Engineer: The target is a DsrE/DsrF-like family protein from Bacteroidota: MKTILSTLILSFVLMSANAQKSASSMATKNENPAAYNYVVMTKKVDQLYPILLAAAHLAKEDKKQFGQFEVIICGKDIGEMTDEQKMEKHLKEAEMLGVNILACGFSLKKFDVNPEKIPGNVKIVENGILHNMELQKKGYLSLEL

The starting binder is an antibody Fv, with its heavy (HC) and light (LC) chains each numbered sequentially: VH: QVQLQESGPGLVKPSETLSLTCTVSGFNISWNHLHWVRQAPGKGLEWLGVIKYDETTEYNTPFTSRLTISVDTSKNQFSLKLSSVTAADTAVYYCARRMLLTLQHWGQGTLVTVSS VL: EIVLTQSPDFQSVTPKEKVTITCRASQSVGSDLHWYQQKPDQSPKLLIKHASTLLSGIPSRFSGSGSGTDFTLTINSLEAEDAATYYCQQNKNSLLTFGQGTKLEIK

Backbone model:
Amino acid sequence: MKTILSTLILSFVLMSANAQKSASSMATKNENPAAYNYVVMTKKVDQLYPILLAAAHLAKEDKKQFGQFEVIICGKDIGEMTDEQKMEKHLKEAEMLGVNILACGFSLKKFDVNPEKIPGNVKIVENGILHNMELQKKGYLSLEL
Amino acid sequence: QVQLQESGPGLVKPSETLSLTCTVSGFNISWNHLHWVRQAPGKGLEWLGVIKYDETTEYNTPFTSRLTISVDTSKNQFSLKLSSVTAADTAVYYCARRMLLTLQHWGQGTLVTVSS
Amino acid sequence: EIVLTQSPDFQSVTPKEKVTITCRASQSVGSDLHWYQQKPDQSPKLLIKHASTLLSGIPSRFSGSGSGTDFTLTINSLEAEDAATYYCQQNKNSLLTFGQGTKLEIK
């Protein structure tokens, strides 16, 4: 009875420690054990302004817990990302905040946007919807606008 | 605050491999397109190639069989290897960052001489 | 390959004069044509992007014009510090090319 109870307590402690290590692993990109990671999906390039304002506030609130922040742009207005003058301000702000901006490759193809005209500081992912779902499986806090 | 700096041997023997490294700071190397450009003495600028953020590469046609561009994100470095060099490969080699759509940030360049 | 041909190859210029450099593309590049300045023993410096957009910090005496196949860089009142080699560059596709260069010297 006493030996069985000690074994169960030890097993539970080991399982808790392993869960703690796994949570720390998922948050390790900025060396914090419980970092908050964010993904925002939008069909409107102009929404980058309020999204980056939110990212700036979250970076201040979260401090060392501020993790990844990704913005995925899809949809019919994706060609506005080729407007270098519009995008320059957003990309400079994103770089300062550590925010990553992504373009949906499927949308670029569907709306005949030349991927070579997307700023070099933007990643193109093949399928933005899939990418969002894969990030949610990793525990990202997700918002779609 | 963005900086790029080329490094490597200044002298390489014919038929050997020219190997250069560009060390970067002030931006996330894995979110950028990174280029190599060279300039033979007294000559114009010649684009060599690019490594993109997804680590895919595009090489200028004359170099496709000899050129390898690679990245090591943990070291904030990307590299050039040019095999089977001749005296025609003597040049100043520049690394450059694509900012938006153009090459706006350049290293200072490093001279590589191919000689016996 | 898109070949860029600059004219002239070399020009000796008196200060305060207007200088015109041309770049002709072998096929249309739209507005995907950019101008660089390179001073002796220095790396290239982007002056003008997309044919006519002056980069921040570049003196207003520099301007660019053109589209398609024919492009012009203008220095409206040359200063001694403008002695350099000037290159046009296109990026219409993933294979970048440069013009052969135009060297400006001060008389």

Where does it sit?

Analyst: Over the target loop from I118 to V122. Nearby target helices present E84, E88, E95, E116 and K117, while strands contribute E70, N100, L102, K123 and I124. All structures and outcomes here are computed predictions, and real binding may differ.

Engineer: Taking the start as the current lead, what happens with HC S30P and Y53N plus LC D32G and K49H?

Analyst: That variant ranks worse. In the lead, HC Y53 lies against target K123 and I124, LC D32 pairs with target K117, and LC K49 with target E84 and E88. HC S30 has no stable partner. Losing salt bridges may matter, but the variant cannot be placed reliably, and no single edit can be blamed.

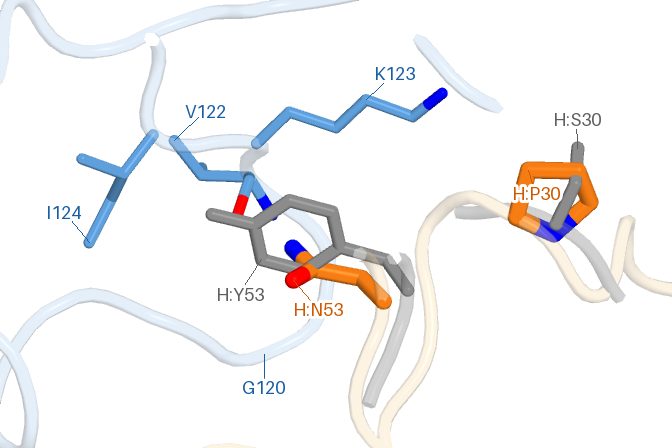
HC Y53N and S30P near target G120, V122, K123 and I124, with old side chains gray, new ones orange and target residues blue. Only one of the repeated predictions is pictured each time, with dashes for its possible hydrogen bonds; a bond that most other predictions lack is treated as absent in the text.

Engineer: What about HC S30Y alone?

Analyst: It is predicted to bind worse. This CDR-H1 serine has no lasting contact to lose, and the tyrosine variant's position is uncertain, so the contacts don't explain the result.

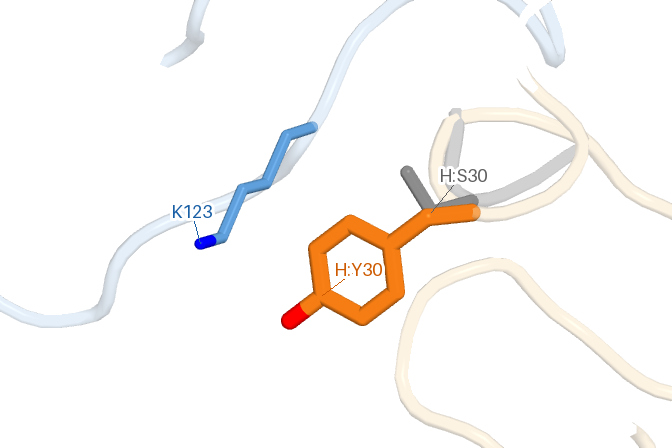
HC S30Y beside target K123.

Engineer: And HC L100S, in CDR-H3?

Analyst: Predicted affinity decreases. The leucine rests against target E84, E88 and P119, while its backbone hydrogen-bonds to target G120 and N121. The variant has no dependable placement, but serine is probably too small to fill that space.

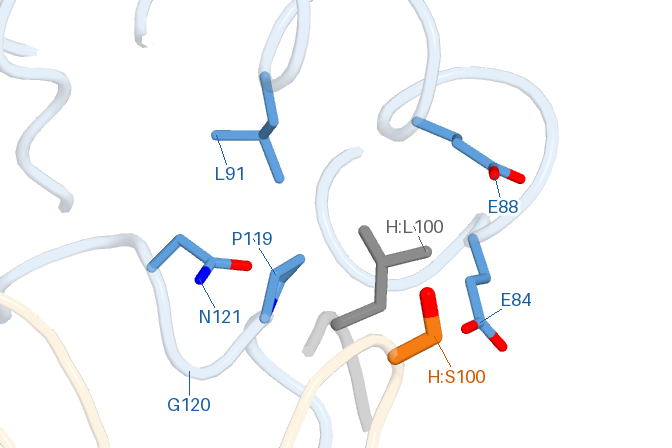
HC L100S among target E84, E88, L91 and P119 to N121.

Engineer: How does HC G26R fare?

Analyst: It scores below the lead. This CDR-H1 glycine only grazes target E95. Arginine might seem a natural partner for that acid, but no trustworthy arrangement emerges. The loop may depend on glycine's flexibility.

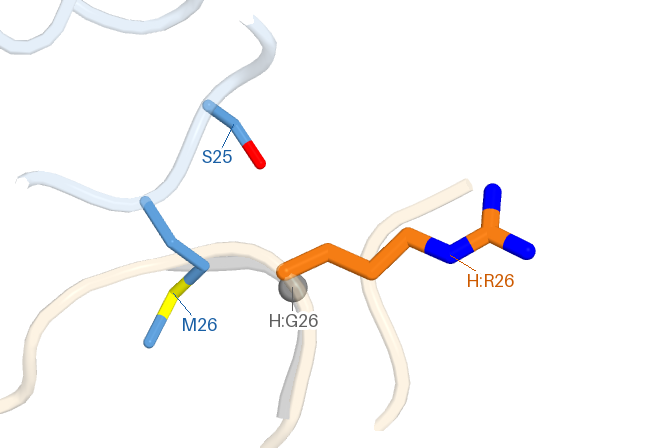
HC G26R with target S25 and M26.

Engineer: What does LC K92E do?

Analyst: The ranking is essentially unchanged, and the lead stays. Neither lysine nor glutamate at this CDR-L3 position engages the target consistently, which may be why reversing the charge matters little.

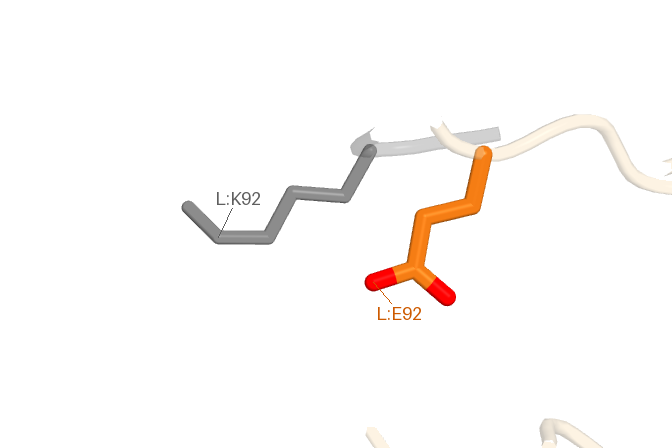
LC K92E, with no target residue close enough to show.

Engineer: And HC L101D?

Analyst: It is expected to hurt. This CDR-H3 leucine leans on target E84 and K117. The new geometry is uncertain, but aspartate removes nonpolar surface and could be repelled by E84.

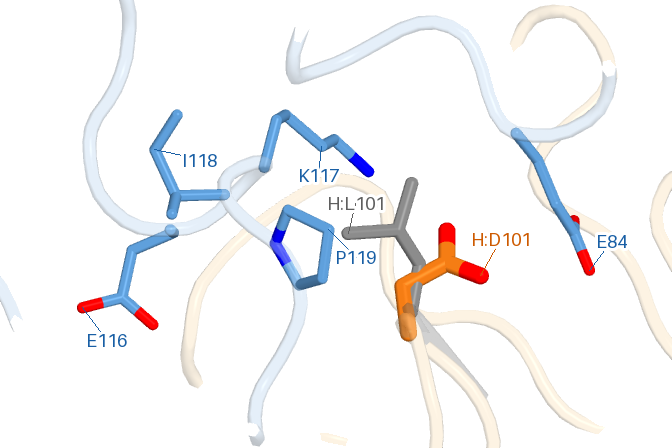
HC L101D near target E84 and E116 to P119.

Engineer: What comes of HC W31Y?

Analyst: It is predicted to bind far better and becomes the current lead. The CDR-H1 tryptophan covers target N100, L102 and K123. Tyrosine keeps those contacts and adds a hydrogen bond to target E70. This strand surface seems to suit an aromatic ring tipped with a hydroxyl that can reach the acid.

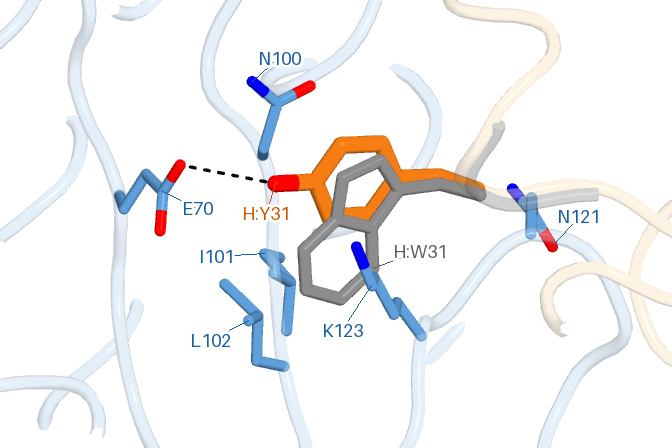
HC W31Y with target E70, N100 to L102, N121 and K123.

Engineer: On that lead, what about HC R97Q?

Analyst: Predicted affinity decreases sharply. The arginine, at the base of CDR-H3, forms a salt bridge with target E95, whereas the shorter, neutral glutamine finds no regular partner. That suggests the charge pair is an important anchor.

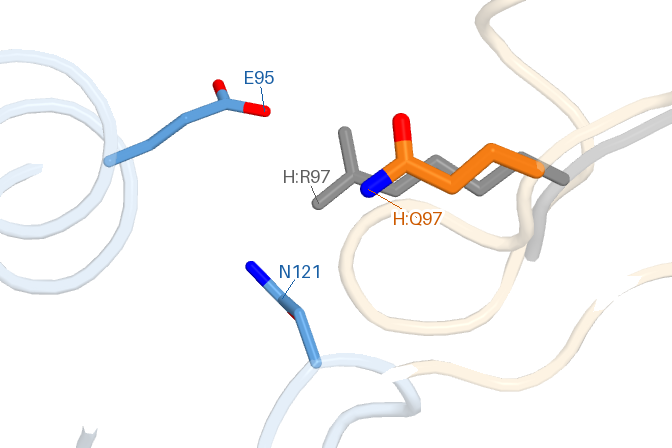
HC R97Q near target E95 and N121.

Engineer: How do HC Y31S, Y53F, L100V and L101T do together?

Analyst: They rank far worse, and the binding mode is unresolved. Serine gives up the ring and its reach to target E70, phenylalanine drops a hydroxyl near target K123 and I124, and both CDR-H3 leucines shrink. Lost packing is a plausible cause, though the effects can't be separated.

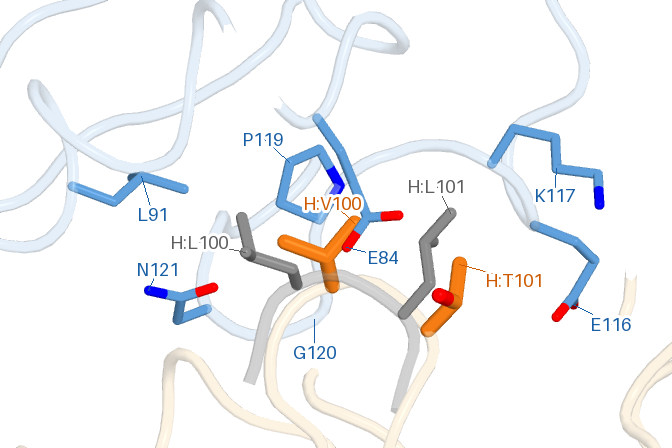
HC L100V and L101T with target E84, L91, E116, K117 and P119 to N121.

Engineer: And HC F27K, N28Y, H33L and L100I?

Analyst: That variant scores far below the lead. Beforehand, HC F27 and N28 just brush target E95 and N100 respectively, HC H33 sits against target G120, and HC L100 lies between the target's helix and loop. Even isoleucine changes the shape there, but without a reliable complex the cause stays open.

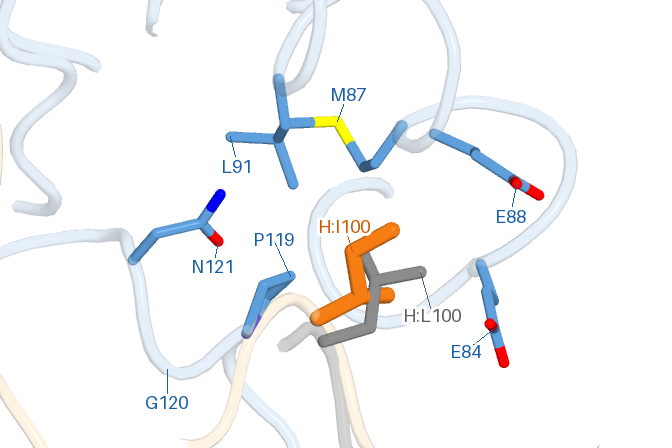
HC L100I among target E84, M87, E88, L91 and P119 to N121.

Engineer: What does HC H33D do by itself?

Analyst: It ranks worse. The CDR-H1 histidine presses against target G120, while aspartate hardly reaches it. Glycine leaves its backbone exposed, and the ring probably covers it better in this setting.

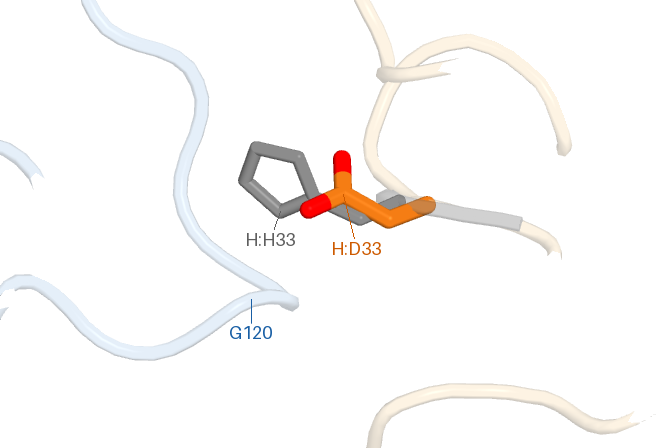
HC H33D beside target G120.

Engineer: What about HC L100N?

Analyst: It is predicted to bind far worse. Asparagine keeps the backbone bonds to target G120 and N121, touches target L91, and hydrogen-bonds to target E88 and the backbone of E84. HC M99 also shifts from target N121 to L91. The added bonds may not repay the cost of burying a polar amide where leucine sat.

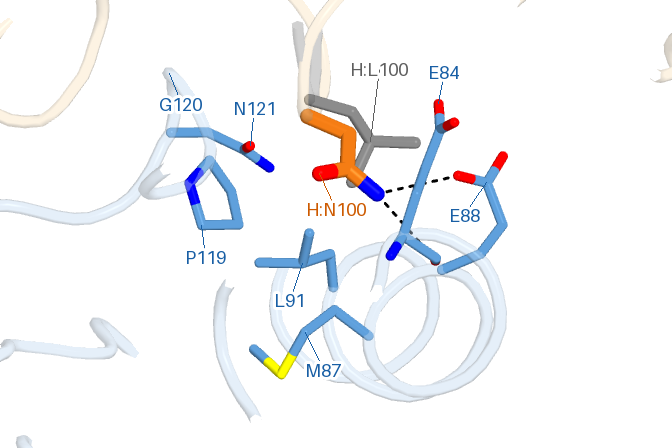
HC L100N with target E84, M87, E88, L91 and P119 to N121.

Engineer: And HC N32H?

Analyst: It is expected to hurt badly. This CDR-H1 asparagine nestles against target N121. A bulkier ring may crowd the loop, although the variant's placement is too uncertain to show it.

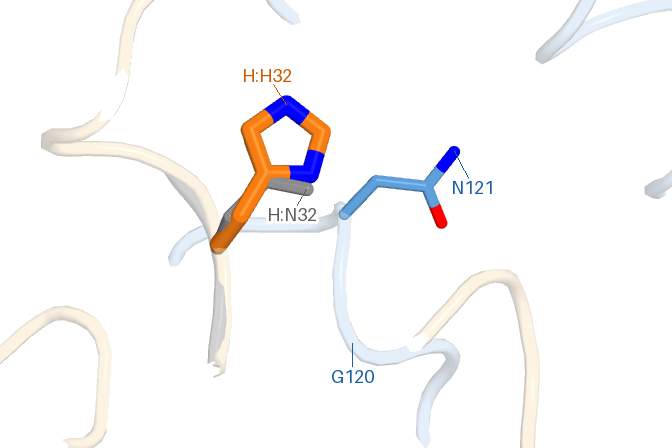
HC N32H near target G120 and N121.

Engineer: What happens with HC Y31W, K52R and E58T plus LC S31T?

Analyst: The set scores below the lead. Tryptophan touches target E70 but lacks tyrosine's hydrogen bond, and HC R52 loses the lysine's salt bridge to target E116. The other two positions stay out of steady contact. The result agrees with the earlier preference for tyrosine, though the missing bridge could contribute.

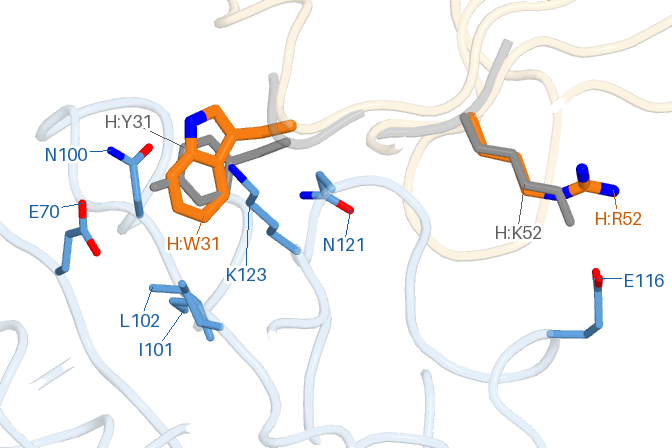
HC Y31W and K52R with target E70, N100 to L102, E116, N121 and K123.

Engineer: How does HC Y53N do alone?

Analyst: Predicted affinity increases greatly, making this the current lead, with HC Y31 retained. The CDR-H2 tyrosine lies against target K123 and I124. Asparagine stays against K123 and hydrogen-bonds to the backbone of target G120 and V122, so a compact amide seems to match this exposed main chain. The same edit was in the first variant, which shows that a losing group can contain a useful change.

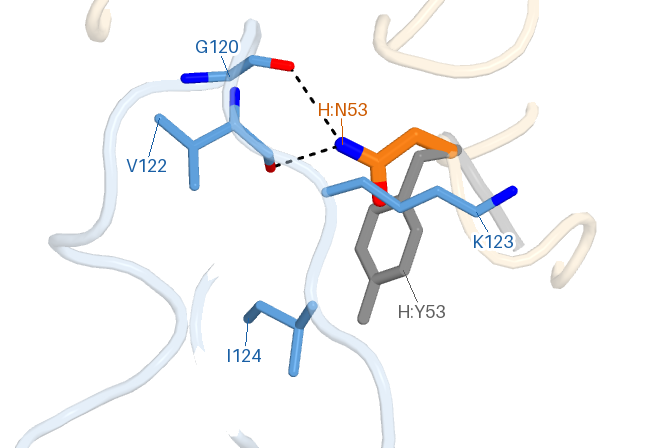
HC Y53N beside target G120, V122, K123 and I124.

Engineer: What about HC G26Y, N28D and R97K with LC D32T?

Analyst: That ranks far worse, with no convincing placement. In the lead, HC G26 skims target E95, HC N28 hydrogen-bonds to target N100, and HC R97 and LC D32 form salt bridges with target E95 and K117 respectively. Threonine removes a charge, and lysine may not reproduce arginine's geometry, but neither effect is isolated.

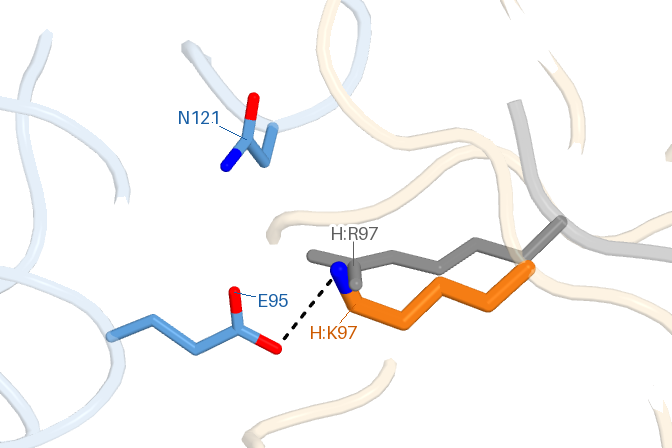
HC R97K near target E95 and N121.

Engineer: And HC N28P, H33D, K52R and M99Y?

Analyst: This variant is predicted to bind better and becomes the current lead. HC P28 gives up the hydrogen bond to target N100, while HC D33 sits against target G120 and gains a backbone-to-backbone bond with it. HC R52 keeps the bridge to target E116, and HC Y99 takes over methionine's contact with target N121.

Elsewhere, HC S30 and N53 gain backbone hydrogen bonds to target K123, HC Y31 settles against target E70, and HC L100 loses contact with target P119. Since HC H33D ranks worse alone, its effect appears to depend on its neighbours. The loops may seat differently together, and no one edit earns the credit.

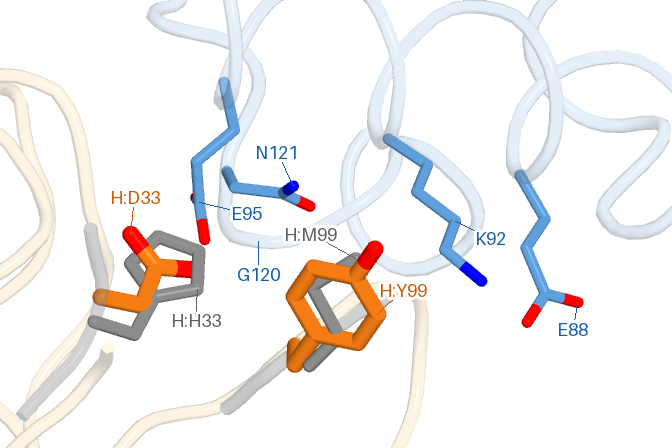
HC M99Y and H33D with target E88, K92, E95, G120 and N121.

Engineer: Which design is best overall?

Analyst: That one, which ranks far better than the start and has a confidently predicted interface. It carries HC N28P, W31Y, H33D, K52R, Y53N and M99Y, with the LC unchanged: VH: QVQLQESGPGLVKPSETLSLTCTVSGFPISYNDLHWVRQAPGKGLEWLGVIRNDETTEYNTPFTSRLTISVDTSKNQFSLKLSSVTAADTAVYYCARRYLLTLQHWGQGTLVTVSS VL: EIVLTQSPDFQSVTPKEKVTITCRASQSVGSDLHWYQQKPDQSPKLLIKHASTLLSGIPSRFSGSGSGTDFTLTINSLEAEDAATYYCQQNKNSLLTFGQGTKLEIK

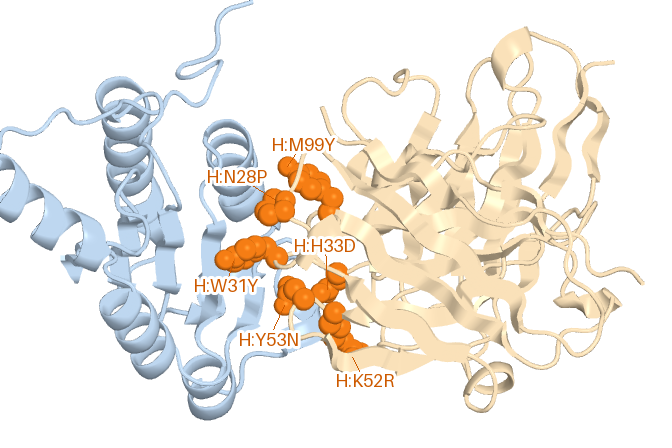
The final complex, with the target pale blue, the binder pale orange and side chains that differ from the start as orange spheres.

Engineer: So what does this target want from a binder?

Analyst: The predictions favor hydrogen bonds to the target backbone from G120 to I124, surrounded by close packing and matched charges. The clearest preferences are tyrosine at HC 31, reaching target E70, and asparagine at HC 53, meeting that backbone. They also favor leucines at HC 100 and 101, asparagine at HC 32, and arginine at HC 97 opposite target E95.

Other modelled contacts have no single-edit test: HC R98 with the backbone of target E116 and I118, HC R52 with target E116, LC D32 with target K117, and LC K49 and H50 with target E84.

The predictions disfavor polar replacements for those leucines, even when hydrogen bonds are added, along with removing the charge at HC 97 or adding bulk at HC 26, 30 or 32. Aspartate at HC 33 and arginine at HC 52 are supported only in the final combination.